# Fitting a minibinder to the loops and strands of a 2'-5' RNA ligase superfamily protein

A loop proline, touched by two binder helices at once, is the landmark of this site on a 2'-5' RNA ligase superfamily protein from Microbacterium. All structures and changes in binding described here are computed, not measured.

Target sequence: MPSSSSPDRYCVVALLASMEVGDRVDRRVWPAHVTLASNFCTEASVADLVEILREVPADQPVTFRVGGTAMFGQQQDIAVRLVESSRADHLHGVLVDRLHQLPGFAADEPAFWGEGFRAHLTLGPVVDAAEGEILRSTRIGIARIDGAEAELVAALEIG

Starting minibinder, 91 residues: SMADYYRRFDQFFRLLRRQLRGMSPEKRRRLRERHRHPGDNPVHDAAHAALKYMPDPDSSDEEFERARRAFRRELREVLRRHPGGHGHYHD

Folding the sequences together gives this model.
């Protein structure tokens, strides 16, 4: 049985800004997105993850309504805007069911999955949105998380 | 490493140009106002510098490249203000 000293880590995001497959960025200046499945590790390949994404309905964009601010993270130091989207909540549920079946799957923060899922837009130096603003995503991406960096490794058009 | 830092923030500058092209003029103005002053960490300082030097979204590639060179020069000053951060990015 092959043994990996460090399985790859990923997240699944609804993209709200221009980012191309292959782009890498420091995670604190990541282009605007809403996480649909928070950081997890798996032994599965990117191709396996893409096949899971192809099972989600792709006939409509994901629309978010921007709400109030909150602080996230273990040190309560990550400013976010909470966002409302019944479609994002539904997509999260589909992803939960499928991703947990992957070989070697482990969520970094299991409390953020399932009933604990709270869709949000992480604020940053170049990411902002006003309360009440409507945001629309036409692409779902898979990002590989590598220390301080995120790399977009796949994207699927929706709508 | 120093090369990794410059690569990451060159990449950030290119991504920022694309993001600003997708924003309304009002949203761009609000973002620039939010970052009018430098922060107290190297990421926030780099973001401030990037917004300061970024030309209008409809500028030519030539104007963009000049701006990118000016931004890269400013990054040297950002690193000088945060000397510990530069060592943390090396292995």

That proline is target Pro125, and it meets binder helices 2 and 3. Helix 1 lies along the target strand carrying Asp23, Arg24 and Val25. Each step makes mutations in the binder, starting from the best design so far, and is judged against that design.

## Helices 1 and 2 along the target surface

What does Arg14→Leu + Leu31→Ile do to binding? Predicted binding is about unchanged, so the starting design stays. Binder position 14 has no steady target contact with either side chain. Binder Leu31 rests against target Val126, whereas isoleucine only grazes it. Binder Asp91 gains a salt bridge to target Arg27, which may offset the looser packing.

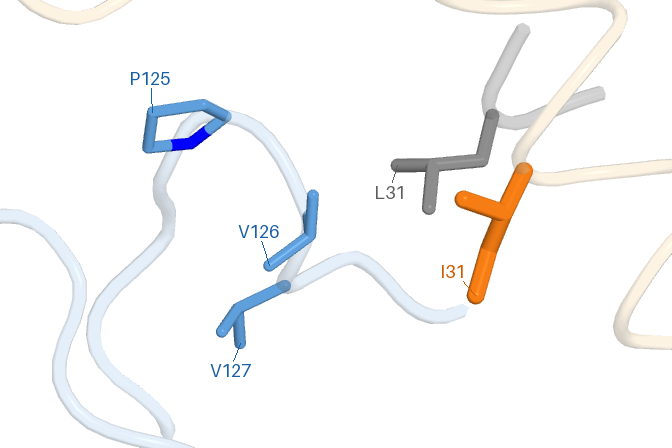
Leu31→Ile, with the old side chain gray, the new one orange, and target Pro125, Val126 and Val127 blue. Only one of the repeated predictions is pictured each time, with dashes for its possible hydrogen bonds; only those that persist from model to model count as bonds in the text.

If we make Gln11→Trp, do we lose affinity? Yes, predicted affinity falls sharply. Binder Gln11 lies against target Arg24, and the variant cannot be placed reliably on the target. The bulky indole may not fit beside the strand, though no dependable contacts confirm this.

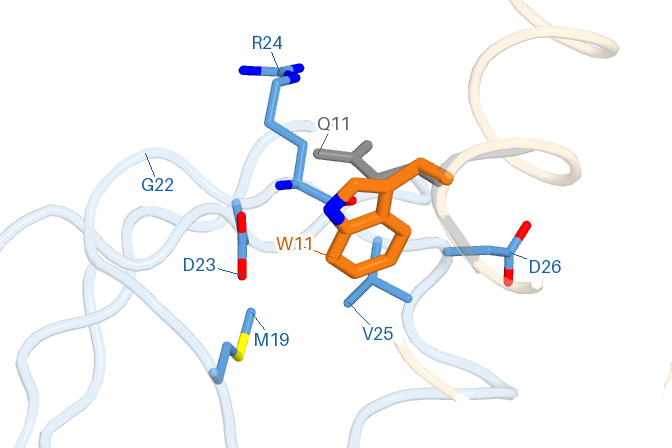
Gln11→Trp laid onto the earlier pose, near target Asp23, Arg24 and Val25.

Should I prioritize Arg7→Tyr + Gln11→Glu + Leu16→Phe? No, predicted binding is far weaker. Originally, binder Arg7 pairs with target Glu149 despite sitting near the like-charged target Arg24, while binder Gln11 and Leu16 touch target Arg24 and Val126, respectively. The variant's placement is uncertain. Tyrosine cannot keep the salt bridge, but any of these mutations could contribute.

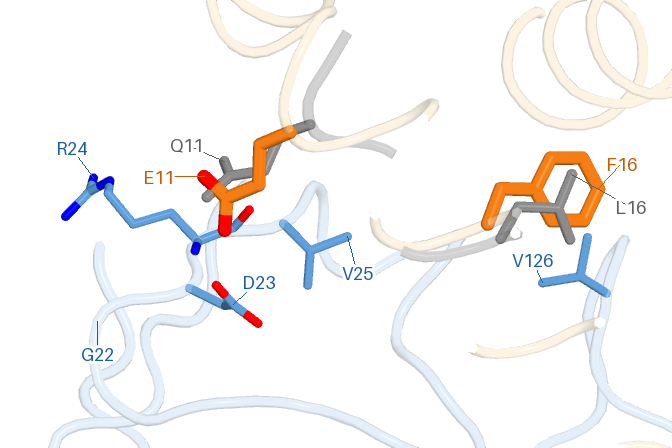
Gln11→Glu + Leu16→Phe laid onto the earlier pose, near target Arg24, Val25 and Val126.

How does Arg34→Glu + His37→Arg + Val43→Gln affect binding? It severely impairs modelled binding. Binder Arg34 hydrogen-bonds to the backbone of target Gly124 and Val127, binder Val43 leans on target Arg28, and binder His37 has no steady partner. No reliable complex emerges afterward. Glutamate cannot donate hydrogen bonds as arginine does, which is one plausible cause.

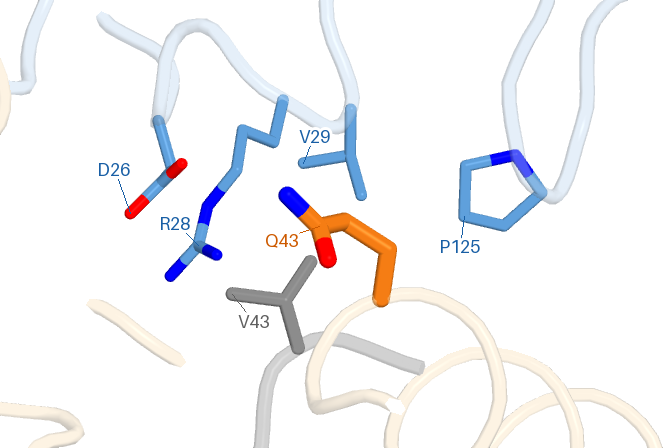
Val43→Gln laid onto the earlier pose, near target Arg28, Val29 and Pro125.

Does Leu15→Trp + Leu16→Phe cost affinity? Yes, the predicted loss is large. Binder Leu15 sits against target Asp23 and Val25, and binder Leu16 against target Val126. The aromatic replacements leave the binding geometry unresolved. They are still hydrophobic, so size or shape is the likelier problem.

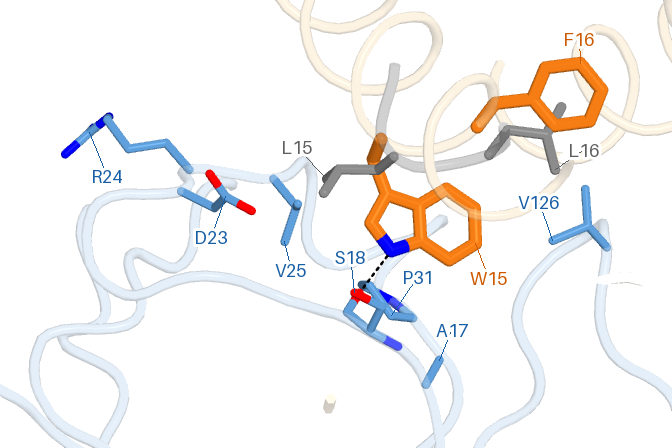
Leu15→Trp + Leu16→Phe near target Asp23, Val25, Pro31 and Val126.

Is Gln11→Met + Arg14→Leu + Leu15→Ile worth prioritizing? No, computed binding drops steeply. Binder Gln11 and Leu15 cover target residues 23 to 25, and their replacements cannot be located with confidence. Arg14→Leu was part of the earlier neutral step, so suspicion falls on the mutations facing the strand, without separating them.

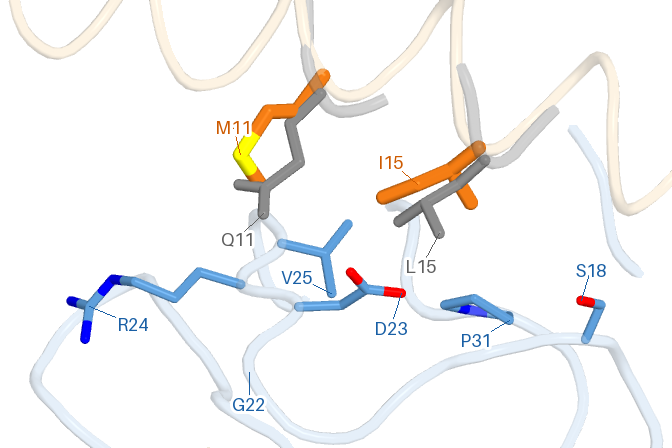
Gln11→Met + Leu15→Ile laid onto the earlier pose, near target Asp23, Arg24 and Val25.

What does Lys27→Gln do to binding? It greatly weakens predicted binding. Binder Lys27, on helix 2, forms a salt bridge with target Glu133. With neutral glutamine, the binder has no well-defined position on the target. Since this mutation comes alone, it suggests that positive charge here helps anchor the helix.

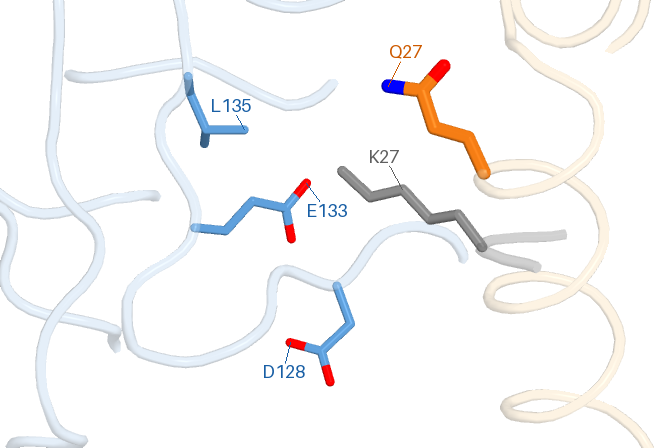
Lys27→Gln near target Asp128, Glu133 and Leu135.

## Around target Arg28

If we make Pro42→Val, do we lose affinity? Yes, predicted affinity falls, and the starting design remains the best so far. Binder Pro42, in helix 3, has no steady target contact, and the variant's placement is uncertain. The contacts do not explain the loss.

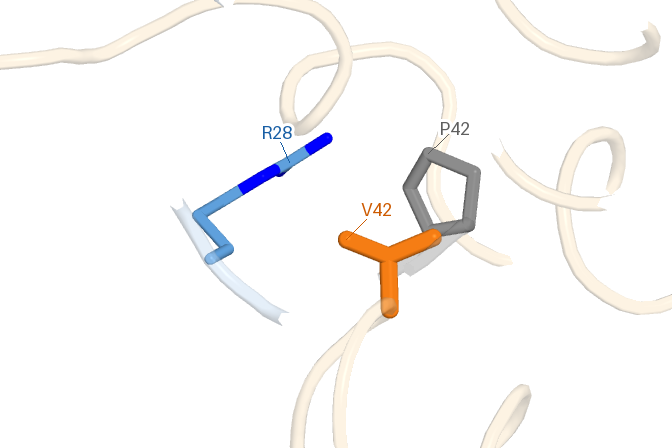
Pro42→Val beside target Arg28.

Should I prioritize Tyr6→Phe + Pro42→Val? Yes, predicted binding rises, and both mutations carry forward. Binder Val42 just brushes target Arg28, while position 6 has no steady contact before or after. Elsewhere, binder Arg34 gains a hydrogen bond to the backbone of target Pro125, binder Val43 packs against that proline, and the backbone of binder Gly85 bonds to target Arg28.

Only Tyr6→Phe distinguishes this variant from the previous one, so removing that hydroxyl helps when Val42 is present, perhaps by changing how the helices settle together. Phe6 is not tested without Val42.

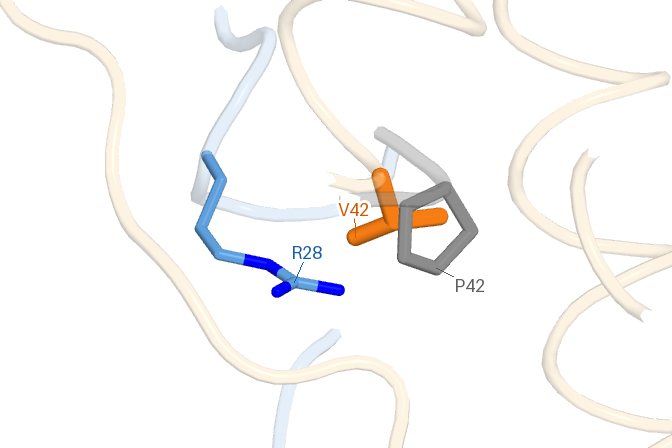
Pro42→Val beside target Arg28.

What effect does Tyr5→Asp have? It enhances predicted binding and joins the best design so far. Binder Tyr5, on helix 1, hardly reaches target Arg28, whereas aspartate forms a salt bridge with it, and binder Phe9 now packs there too. The charge pair apparently outweighs both the nearness of negative target Asp26 and the loss of the hydrogen bonds gained in the previous step.

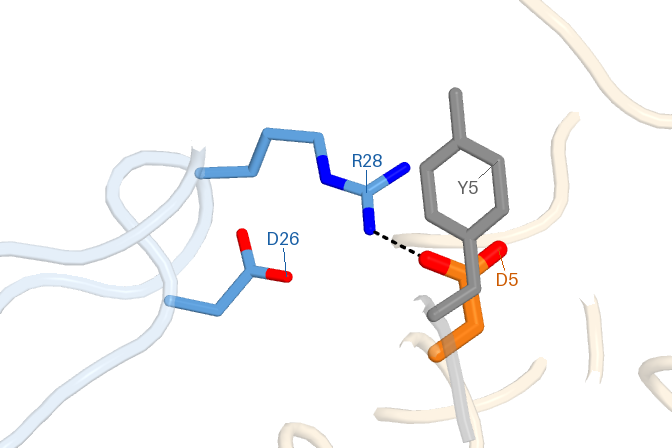
Tyr5→Asp near target Asp26 and Arg28.

## The binder's tail and the helix contacts

If we make Phe9→Trp + Arg34→Phe + Asp91→Phe, do we lose affinity? Yes, modelled affinity falls. Asp91, the binder's last residue, forms a salt bridge with target Arg27, hydrogen bonds with target Trp30 and Asn39, and backbone hydrogen bonds with target His33 and Thr35. Phenylalanine leaves this polar network for target Thr69 and Leu123.

Binder Phe34 loses hold of the target backbone, binder Trp9 keeps target Val29 but not Arg28, and binder Asp5 loses its salt bridge. New contacts from binder Gly85 and Tyr89 apparently fail to compensate.

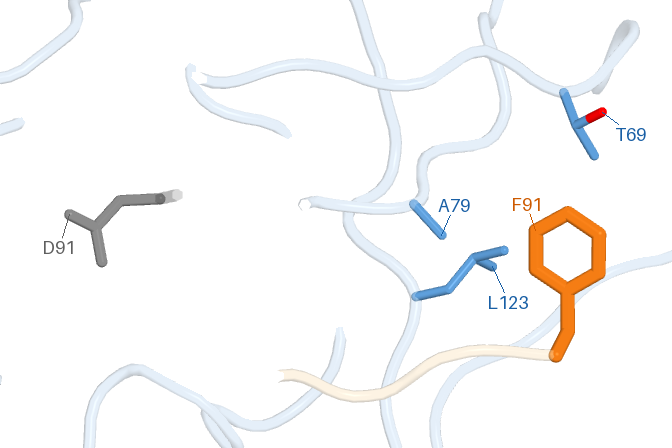
Asp91→Phe near target Thr69, Ala79 and Leu123, with the old binder laid onto the new pose.

Does Arg8→Lys + Arg30→Ile deserve priority? No, predicted binding is far weaker. Binder Lys8 keeps arginine's salt bridge to target Asp26 and its contact with target Glu149, but no longer reaches target Ala148. Binder position 30 has no steady contact either way. Binder Phe9 and Leu16 also lose target Val29 and Val126, respectively, suggesting a shift in helix 1 that either mutation could cause.

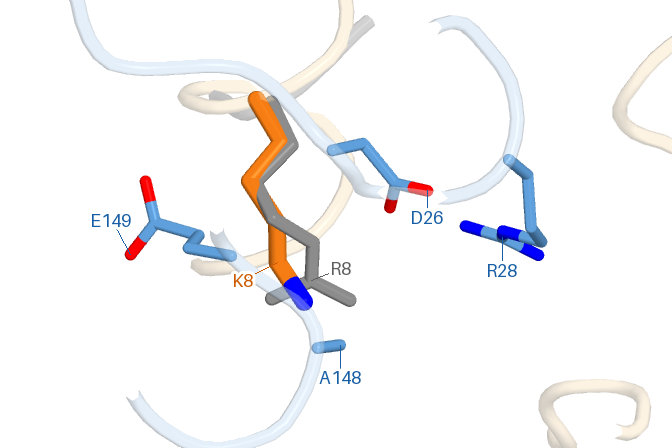
Arg8→Lys near target Asp26, Arg28, Ala148 and Glu149.

What does Tyr89→Asp + His90→Tyr do to binding? It impairs computed binding. Binder Tyr89 lies against target Arg27, Arg28 and Ala148, while the short aspartate finds no steady partner. Binder His90 touches target Ile78, His120 and Thr122 and hydrogen-bonds to that histidine, but tyrosine moves to target Arg27. Binder Asp91 also loses part of its network, so the tail seems to work as a unit.

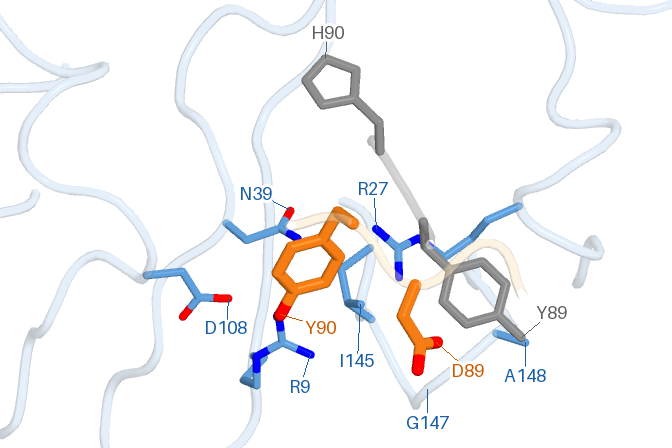
Tyr89→Asp + His90→Tyr near target Arg27, Asn39 and Ala148.

Do we lose affinity with His35→Phe + Tyr89→Trp? Yes, predicted affinity falls steeply. Binder Phe35 still rests on target Pro125 but cannot make histidine's hydrogen bond to its backbone. Binder Trp89 only skims target Arg27, and binder His90 loses target His120. Despite new hydrogen bonds from binder Gln19 and Gly85, both mutated regions give up contacts, and either may account for the drop.

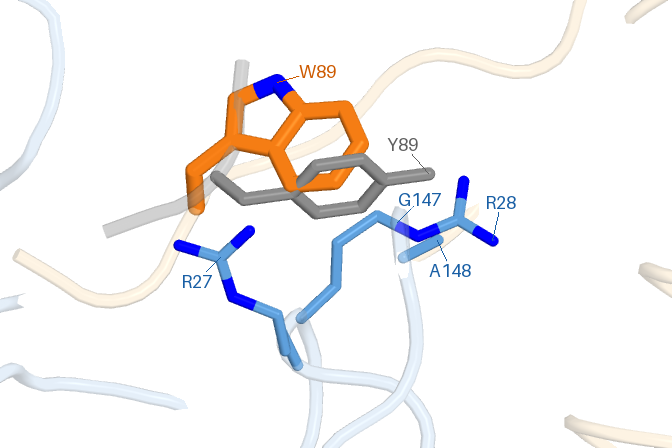
Tyr89→Trp near target Arg27, Arg28, Gly147 and Ala148.

## Salt bridges and the target's Pro125 loop

Should I prioritize Asp5→Glu + Arg8→His? No, predicted binding falls. Binder Glu5 keeps the salt bridge to target Arg28 and avoids the like charge of target Asp26. Binder His8 hydrogen-bonds to target Glu149 but gives up the salt bridge to target Asp26 and the contact with target Ala148. Binder Phe9 also leaves target Arg28. The shorter, mostly neutral histidine is a plausible cause, though it is not tested alone.

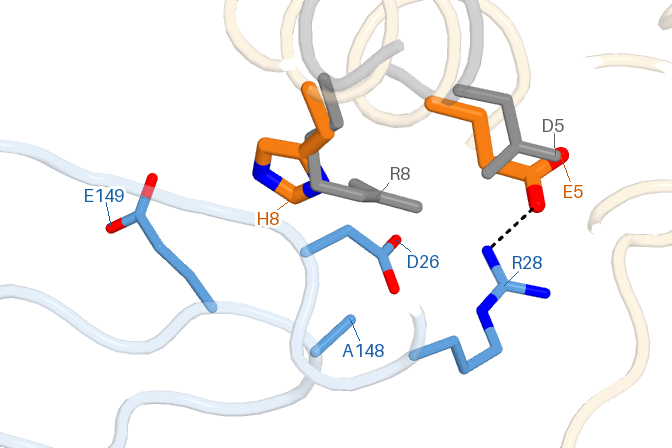
Asp5→Glu + Arg8→His near target Asp26, Arg28, Ala148 and Glu149.

How does Lys27→Arg + Ala47→Val + Glu77→Arg affect binding? It enhances predicted binding, and all three mutations carry forward. Binder Arg27 preserves the salt bridge to target Glu133, binder Val47 puts a larger hydrophobic group where alanine touched target Pro125, and position 77 on helix 4 has no steady contact either way.

Binder Arg34 now also lies against the proline, and binder Leu15 trades target Asp23 for Met19 and Pro31. Binder Phe9 and Leu16 lose target Arg28 and Val126, respectively. Better nonpolar packing may explain the gain, but no single mutation can be credited.

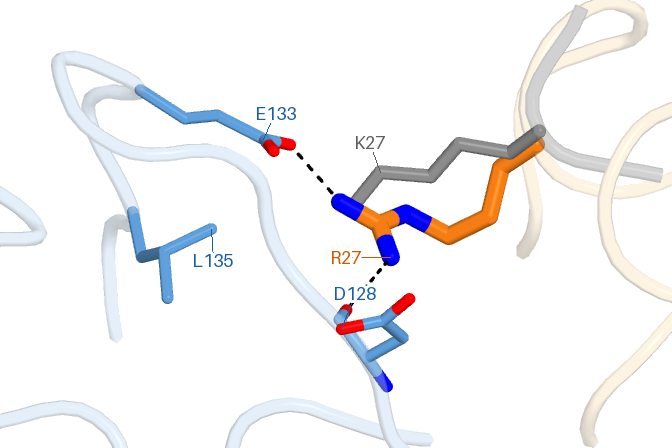
Lys27→Arg near target Asp128, Glu133 and Leu135.

If we make Arg18→Val + Gln19→Met + Arg34→Gly, do we lose affinity? Yes, a large loss is predicted. Binder Val18 touches target Ser18 in place of arginine's salt bridge to target Asp23. Binder Met19 keeps target Pro31 and adds target Val126. Binder Gly34 makes no steady contact where arginine held target Gly124 and Pro125, and binder His44 also leaves the proline. The added packing seems a poor trade, and glycine may loosen helix 2.

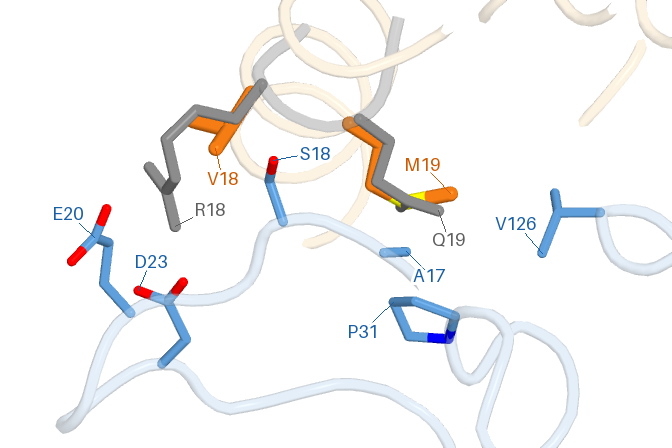
Arg18→Val + Gln19→Met near target Ser18, Asp23, Pro31 and Val126.

## The whole interface

The best design overall carries Tyr5→Asp + Tyr6→Phe + Lys27→Arg + Pro42→Val + Ala47→Val + Glu77→Arg. It is predicted to bind far better than the start, with a confidently modelled interface.

Final sequence: SMADDFRRFDQFFRLLRRQLRGMSPERRRRLRERHRHPGDNVVHDAVHAALKYMPDPDSSDEEFERARRAFRRELRRVLRRHPGGHGHYHD

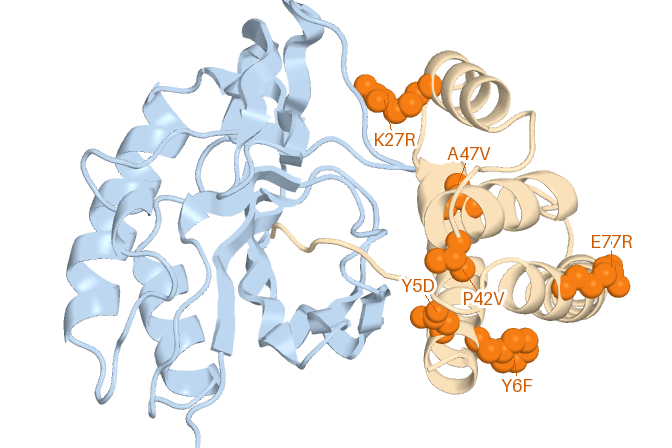
The final complex, with the target pale blue, the binder pale orange, and side chains that differ from the start as orange spheres.

The predictions favor complementary charges: binder Asp5 opposite target Arg28, and binder arginines at 7, 8, 18 and 27 opposite target Glu149, Asp26, Asp23 and Glu133, respectively. The evidence is clearest at positions 5 and 27, each changed alone.

Around target Pro125, they favor binder Arg34 and His35, which both pack and hydrogen-bond to the loop's backbone, with a compact hydrophobic residue at 47. On helix 1, binder Phe9, Phe12 and Leu15 cover nonpolar target surface. In the tail, binder Tyr89 supplies an aromatic face, while His90 and Asp91 supply polar bonds. Binder Val42 is favored only alongside Phe6.

The predictions argue against neutralizing binder position 27 or placing tryptophan at 11. With less certainty, because those mutations come in groups, they also disfavor aromatics at binder positions 15 and 16, replacing binder Arg8 or Arg34, and trading the tail's hydrogen bonds for hydrophobic bulk.